# Designing a nanobody against SoxZ

A protein surface that mixes exposed hydrocarbon, open backbone and charged side chains poses a problem of complementarity. A partner must cover the nonpolar groups without crowding them, and replace the hydrogen bonds that polar groups lose when water is displaced. The surface in this case belongs to SoxZ, a thiosulfate oxidation carrier complex protein from Campylobacterales, and the binder is a nanobody of 118 residues. All structures here are computed, and every effect on binding is an estimate that no experiment has checked.

Target sequence: MKVKAKLKKGVVEVKVLAKSPMAGKEEAKLKKINVEFITHMTAKLNGTVVWEASTGPFLSKDPYFQFSFTGAKEGDTIDIDWVNNLGKTAKASKKIK

Starting nanobody: QVQLQESGGGLVQAGGSLRLSCAGSGRTFSLYEVAWFRQAPGKEREFVSSISSDGSLLVYRDSVKGRFTIARDNAANAVYLQMNSLKPEDTAVYYCAAYDSSTGEEYWGQGTQVTVSS

This is the structural model for those sequences.
Amino acid sequence: MKVKAKLKKGVVEVKVLAKSPMAGKEEAKLKKINVEFITHMTAKLNGTVVWEASTGPFLSKDPYFQFSFTGAKEGDTIDIDWVNNLGKTAKASKKIK
Amino acid sequence: QVQLQESGGGLVQAGGSLRLSCAGSGRTFSLYEVAWFRQAPGKEREFVSSISSDGSLLVYRDSVKGRFTIARDNAANAVYLQMNSLKPEDTAVYYCAAYDSSTGEEYWGQGTQVTVSS
Repeated sequence: MKVKAKLKKGVVEVKVLAKSPMAGKEEAKLKKINVEFITHMTAKLNGTVVWEASTGPFLSKDPYFQFSFTGAKEGDTIDIDWVNNLGKTAKASKKIK
Repeated sequence: QVQLQESGGGLVQAGGSLRLSCAGSGRTFSLYEVAWFRQAPGKEREFVSSISSDGSLLVYRDSVKGRFTIARDNAANAVYLQMNSLKPEDTAVYYCAAYDSSTGEEYWGQGTQVTVSS
């Protein structure tokens, strides 16, 4: 998982590239791969959720997420995590520049 | 069984617009992630756009960004794809699909034809 976080004029813009097949039942059957996709993603600033999304099998492989939030200062850390339908997780931390 | 019905397809000249609708049966359609796919003859089905169940996450295929807009109307139990500045390469059968996270079920519509003439 690759994360970029930049603060500009009081707004943090976050960009996340998640590595995941994002394959539901139909795509897994067509491509002869396992059903595997991210189901939930969370962004926390100092332990407080600032963004989250429930996701499903229809996103493209290696999905790209972009979101914004306020209330952070340069040098704060944003923590990103996700879980998938198989119980796999991934985490990344990034200092806001 | 949940059924999805696409509508709004048709023949349009390049540069024109169409609005596709995906109507879902059942009271819980607002809980589904909904996506649009398309398939041209002899080509693989490809992702076009999706909207999360709460509407907070919208995703677009790069080739349609700025031209297509996905939206949901939970009161109407429908999801829309507004297609502007249509090009001949947008010609395809468009399918809506829905994912129910509580059951893990995927539902697919039968498709609606979009034809863009030059």

Residues are numbered sequentially along each chain, without an antibody numbering scheme. In the starting model, the target's Phe58 lies among the binder's Glu33 and Ala35 (CDR1), Phe37 and Phe47 (framework), and Ala97, Tyr99 and Glu106 (CDR3). All mutations are in the binder, and each design is compared with the best so far, called the working design.

1. Glu33Trp and Ala35Val both alter CDR1. Glu33 hydrogen-bonds to the backbone of the target's Gly56 and rests against Gly56 and Phe58, while Ala35 also touches Phe58. The design ranks worse than the starting nanobody and is dropped. No reliable binding geometry emerges. Both replacements add bulk beside the same ring, so crowding is plausible, but this pair alone cannot show which is responsible.

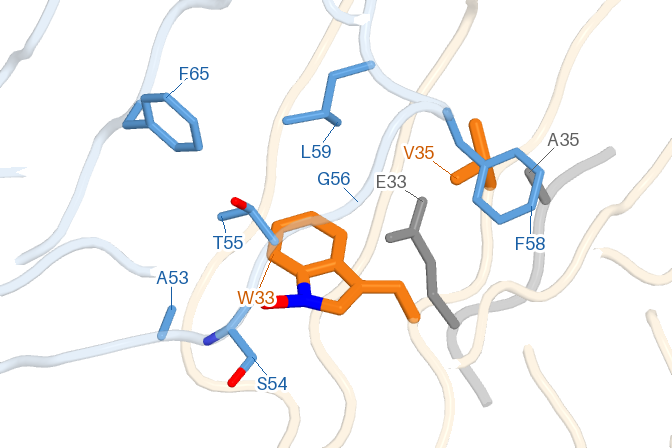
Glu33Trp and Ala35Val near the target's Gly56, Phe58 and Leu59, with old side chains in gray, new ones in orange and target residues in blue. These views use one predicted model apiece and draw its polar contacts as dashes; the text goes by what most predictions agree on, which may be fewer bonds.

2. Glu33Thr shortens the side chain that reaches the target's Gly56 backbone, and Ser56Tyr changes a CDR2 residue with no lasting target contact. The ranking is essentially unchanged, and the starting sequence remains the working design. The variant's placement is uncertain, so contacts cannot explain the tie.

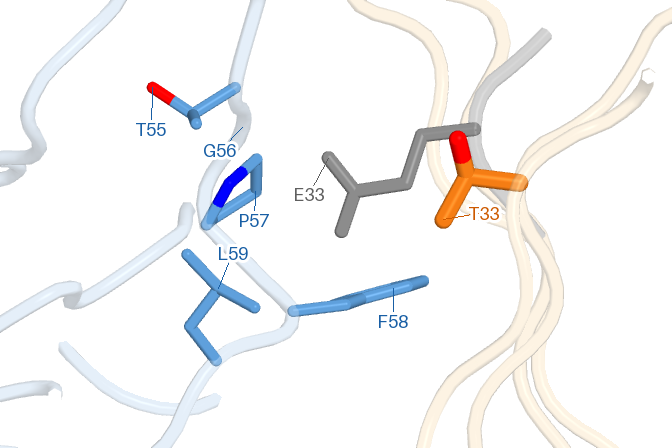
Glu33Thr beside the target's Gly56, Pro57 and Phe58.

3. Thr103Leu and Glu106Thr lie in CDR3. Thr103 has no regular partner, whereas Glu106 lies against the target's Gly24, Lys25 and Phe58 and hydrogen-bonds to the backbone of Lys25 and Glu26. The pair is computed to be unfavorable and is not kept. The model finds no dependable arrangement. A carboxylate suits the exposed amide groups at the start of a helix, and threonine is probably too short to take over that role, although Leu103 may also contribute.

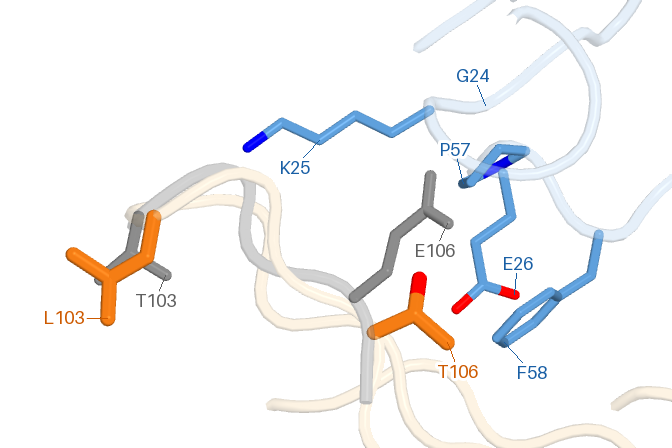
Glu106Thr and Thr103Leu, with the target's Gly24, Lys25 and Glu26.

4. Ala97Val and Tyr99His change two more CDR3 residues. Ala97 touches the target's Phe58, and Tyr99 spreads across its Phe37, Gly56, Pro57 and Phe58. By the model, this design is less likely to bind, and it is set aside. Its orientation on the target is unresolved. Valine may crowd Phe58, and the smaller, more polar histidine may cover the nonpolar patch less well.

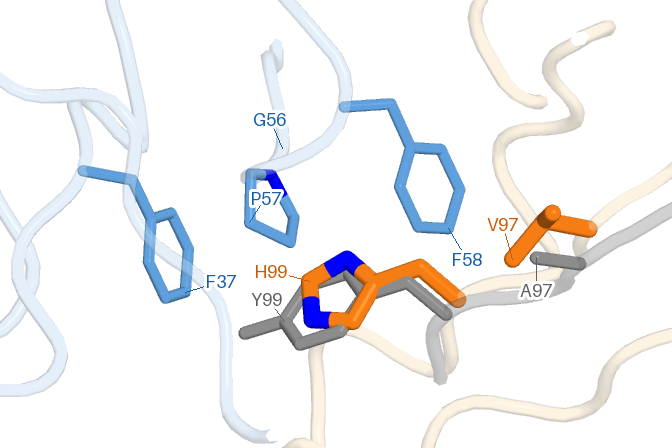
Tyr99His and Ala97Val near the target's Phe37, Gly56, Pro57 and Phe58.

5. Glu33Trp is made alone, replacing the glutamate that contacts the target's Gly56 and Phe58. It ranks better and enters the working design. Trp33 hydrogen-bonds to the backbone of the target's Ser54 and lies against Thr55 and Leu59. The indole probably helps by offering a broad nonpolar face and a hydrogen-bond donor where there was a charge. Design 1 differs from this one only by Ala35Val, which identifies valine as the liability there.

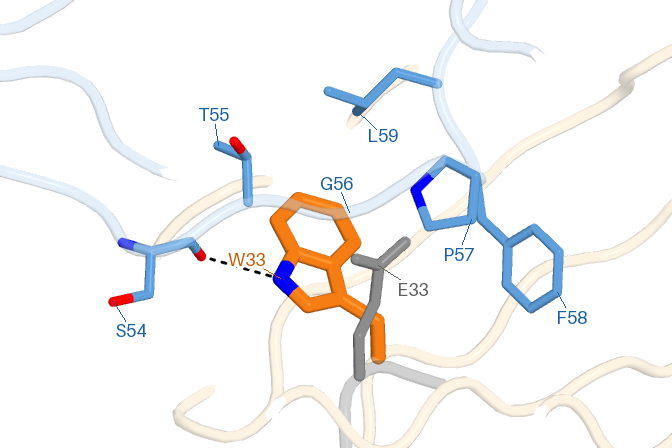
Glu33Trp alongside the target's Ser54, Thr55 and Leu59.

6. Leu57Trp in CDR2 accompanies Tyr99Trp in CDR3. In the working design, Leu57 only grazes the target's Trp51 and Ala53, while Tyr99 covers its Phe37 and Gly56 through Phe58. The combination is computed to be favorable, and both mutations are carried forward. Trp57 settles on the target's Ala53, Thr55 and Phe65, and Trp99 keeps the partners of the tyrosine. Elsewhere, the binder's Glu44 meets the target's Lys31, and Trp33 leaves Thr55. The larger rings probably bury more surface, though their separate shares are unknown.

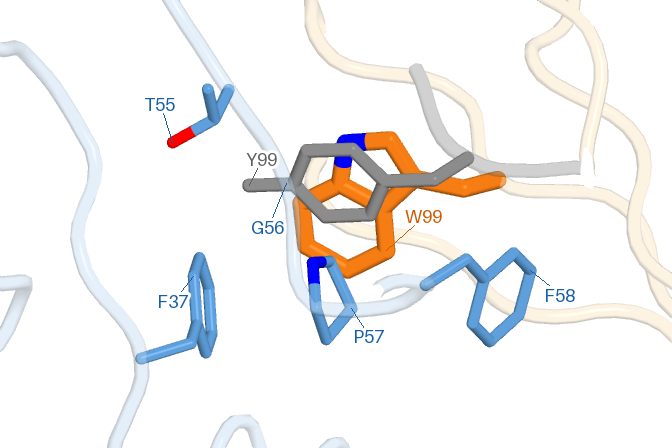
Tyr99Trp with the target's Phe37, Gly56, Pro57 and Phe58.

7. Ala35Phe replaces a methyl group that touches the target's Phe58, and Glu105Tyr replaces a CDR3 residue without a stable contact. This design ranks far worse and is discarded. It cannot be placed with confidence. If valine is already too large at position 35, a phenyl ring would likely compete with Phe58 for space; the effect of Tyr105 is not separable.

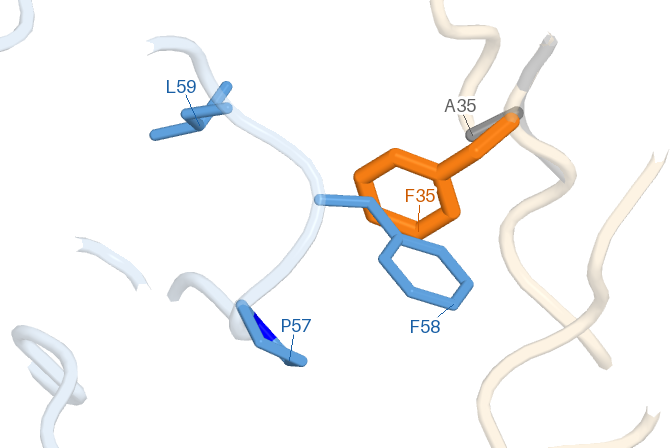
Ala35Phe near the target's Pro57, Phe58 and Leu59, with the variant laid onto the earlier design's pose.

8. Ala97Tyr and Gly104Arg enlarge two small CDR3 residues. Ala97 adjoins the target's Phe58, and Gly104 now just brushes its Lys25. The model makes binding far less likely, so neither mutation is retained. No well-defined complex results. As with valine in design 4, bulk at position 97 may obstruct Phe58, and arginine could also be repelled by Lys25.

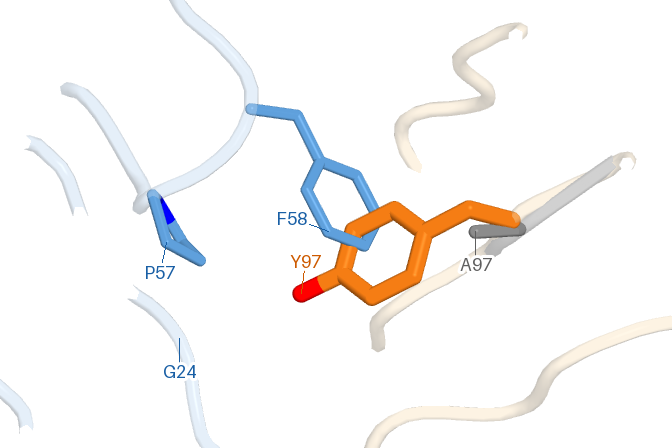
Ala97Tyr, superimposed on the earlier design's pose, near the target's Gly24, Pro57 and Phe58.

9. Trp33Pro removes an indole that now rests on the target's Phe58 and Leu59, and Trp99Tyr restores the original residue over its Phe37 and Gly56 through Phe58. The design ranks worse, and both tryptophans stay. Pro33 makes no persistent contact and Tyr99 misses the target's Phe37, although the backbone of the binder's Gly104 gains a hydrogen bond to Lys25. Reduced nonpolar coverage is a likely cause, and proline may also strain CDR1.

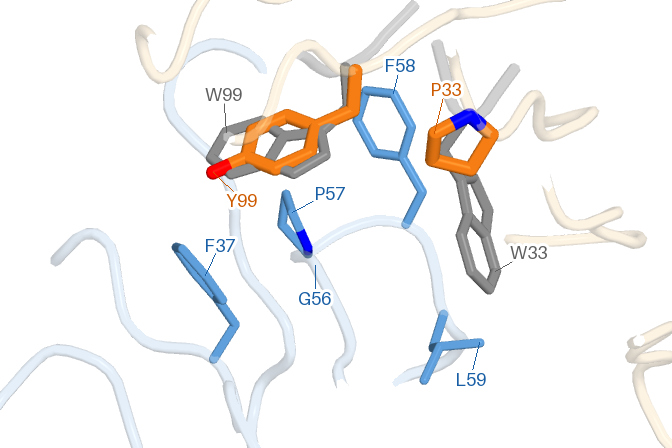
Trp99Tyr and Trp33Pro, with the target's Phe37, Pro57, Phe58 and Leu59.

10. Trp33Phe and Trp99Leu put smaller hydrophobic groups at the same two positions, both of which contact the target's Phe58. The result is computed to be strongly unfavorable, and the working design stands. The variant has no trustworthy docking arrangement. Hydrophobicity alone appears insufficient: at one or both positions, the size and flat shape of the indole probably matter.

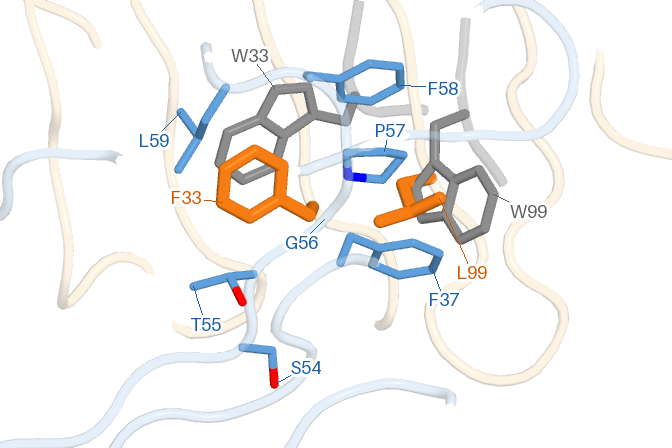
Trp99Leu and Trp33Phe near the target's Phe37 and its Ser54 to Leu59 segment.

11. Val34Leu changes a CDR1 residue with no consistent target contact, and Gly104Tyr adds a side chain where glycine skims the target's Lys25. By the model, the design is more likely to bind, and it becomes the working design. Tyr104 lies against the target's Phe37, Leu34 lightly touches Phe58, and the binder's Glu106 loses its contact with Phe58. The new aromatic pairing is an attractive explanation, but Leu34 could also help by adjusting the nanobody's internal packing.

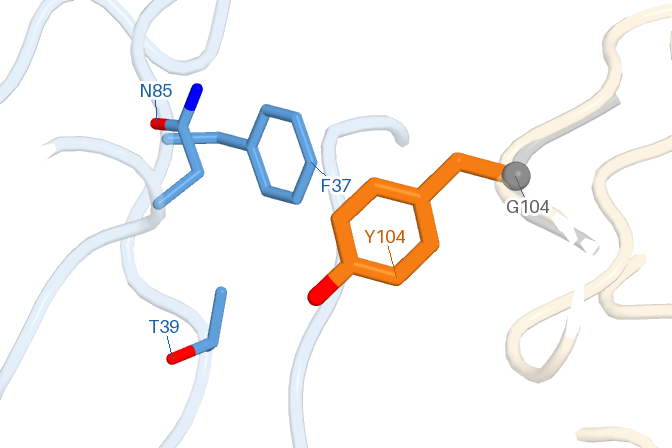
Gly104Tyr beside the target's Phe37, Thr39 and Asn85.

12. Ala35Phe is paired with Tyr104Trp. The outgoing alanine touches the target's Phe58, and the tyrosine its Phe37. The design ranks far worse and is abandoned. Its position on the target is again uncertain. Phe35 is shared with design 7, making obstruction of Phe58 the leading suspect and leaving the merit of Trp104 undecided.

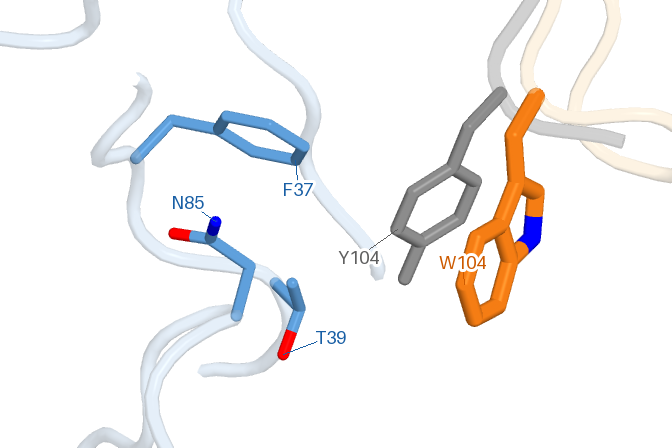
Tyr104Trp near the target's Phe37, Thr39 and Asn85, with the variant overlaid on the earlier design's pose.

13. Leu34His replaces a residue in marginal contact with the target's Phe58, and Glu105Lys reverses the charge of one with no steady partner. These mutations are computed to be unfavorable and are not adopted. Neither new side chain engages the target consistently, while the binder's framework Trp108 gains contact with Phe58. The contacts do not explain the decline. Histidine may pack poorly within the nanobody, or lysine may be unwelcome near the target's Lys25.

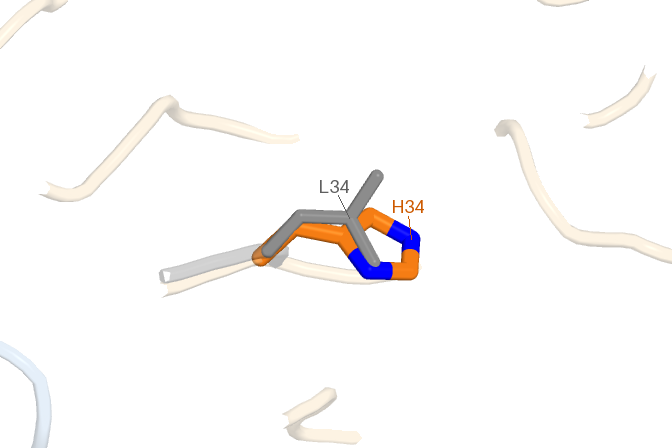
Leu34His, with no target residue close enough to be drawn.

14. Trp33Gln and Ala35Met introduce flexible side chains into CDR1. At this stage Trp33 only lightly touches the target's Ser54 and Phe58, while Ala35 still sits against Phe58. Binding is far less likely by the model, and the pair is rejected. No convincing complex is found. Methionine fits the pattern of poorly tolerated enlargements at position 35, though losing the indole may add to the cost.

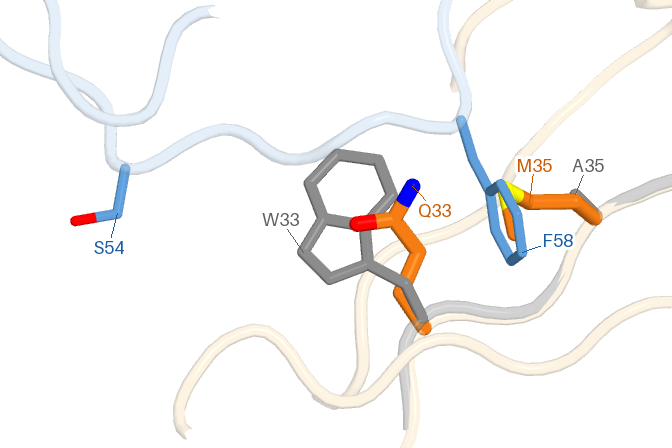
Trp33Gln and Ala35Met near the target's Ser54 and Phe58, with the variant placed on the earlier design's pose.

15. Trp57Ile removes the ring lying on the target's Ala53, Thr55 and Phe65, and Tyr104Gly removes the one on its Phe37. The design ranks worse, so both aromatic residues remain. Ile57 retains only Ala53, and Gly104 scarcely reaches Lys25. The binder's Glu106 and Trp108 gain contact with Phe58, while its Glu44 loses Lys31. The gains apparently cannot offset the loss of aromatic packing around the rim of the site.

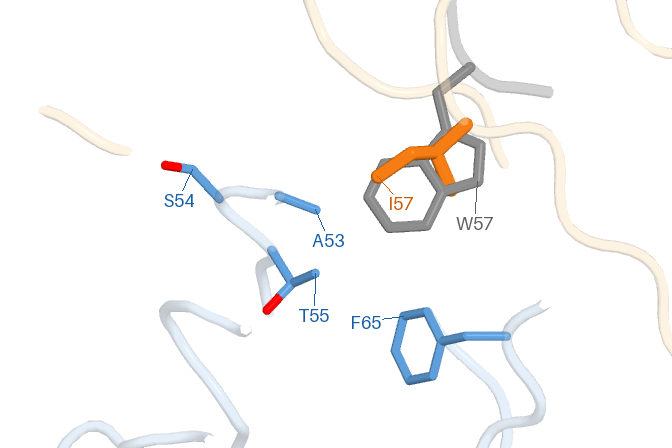
Trp57Ile beside the target's Ala53, Thr55 and Phe65.

16. Val59Ser in CDR2 and Ala97Gly in CDR3 shrink residues that rest on the target's Leu59 and Phe58, respectively. The pair is computed to be favorable, and both mutations join the working design. Ser59 and Gly97 keep only faint contact with those partners. In the framework, the binder's Arg45 forms a salt bridge with the target's Glu27 and Trp108 meets Phe58, while Glu44 parts from Lys31. The extra room may let the proteins seat differently, consistent with the poor showing of designs with larger residues at 97, but neither mutation is tested alone.

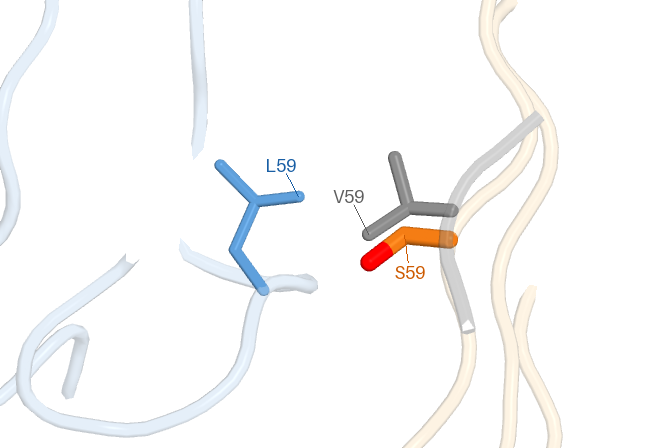
Val59Ser next to the target's Leu59.

Design 16 is the best overall. It ranks far better than the starting nanobody, and its interface is predicted with confidence. It carries Glu33Trp, Val34Leu, Leu57Trp, Val59Ser, Ala97Gly, Tyr99Trp and Gly104Tyr.

Final nanobody: QVQLQESGGGLVQAGGSLRLSCAGSGRTFSLYWLAWFRQAPGKEREFVSSISSDGSWLSYRDSVKGRFTIARDNAANAVYLQMNSLKPEDTAVYYCGAWDSSTYEEYWGQGTQVTVSS

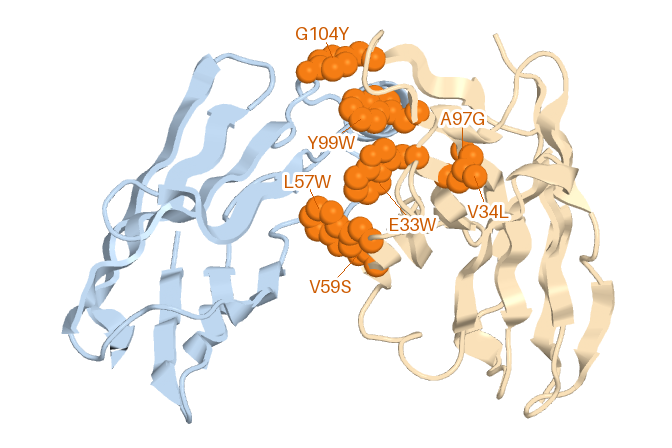
The whole final complex, with the target in pale blue, the binder in pale orange and side chains that differ from the start as orange spheres.

The predictions favor a binder that gives the target's Phe58 a pocket with aromatic walls and a low floor. The binder's Trp33, Phe37, Phe47, Trp99 and Trp108 form the walls, and its Ser50 hydrogen-bonds to the Phe58 backbone. The floor calls for alanine at 35 and glycine or alanine at 97. Around the pocket, broad rings are preferred: Trp57 over the target's Ala53, Thr55, Leu59 and Phe65, and Trp99 and Tyr104 against its Phe37.

At the target's helix, the preferred chemistry is polar. The binder's Glu106 accepts backbone hydrogen bonds from Lys25 and Glu26, its Glu105 pairs with Lys25 in the final model, and its Arg45 pairs with Glu27. The predictions argue against added bulk at 35 or 97, smaller replacements for the interface rings, and loss of the CDR3 carboxylates. Only the benefit of Trp33 and the cost of Val35 are isolated by single differences; the other preferences are inferred from paired mutations and modeled contacts.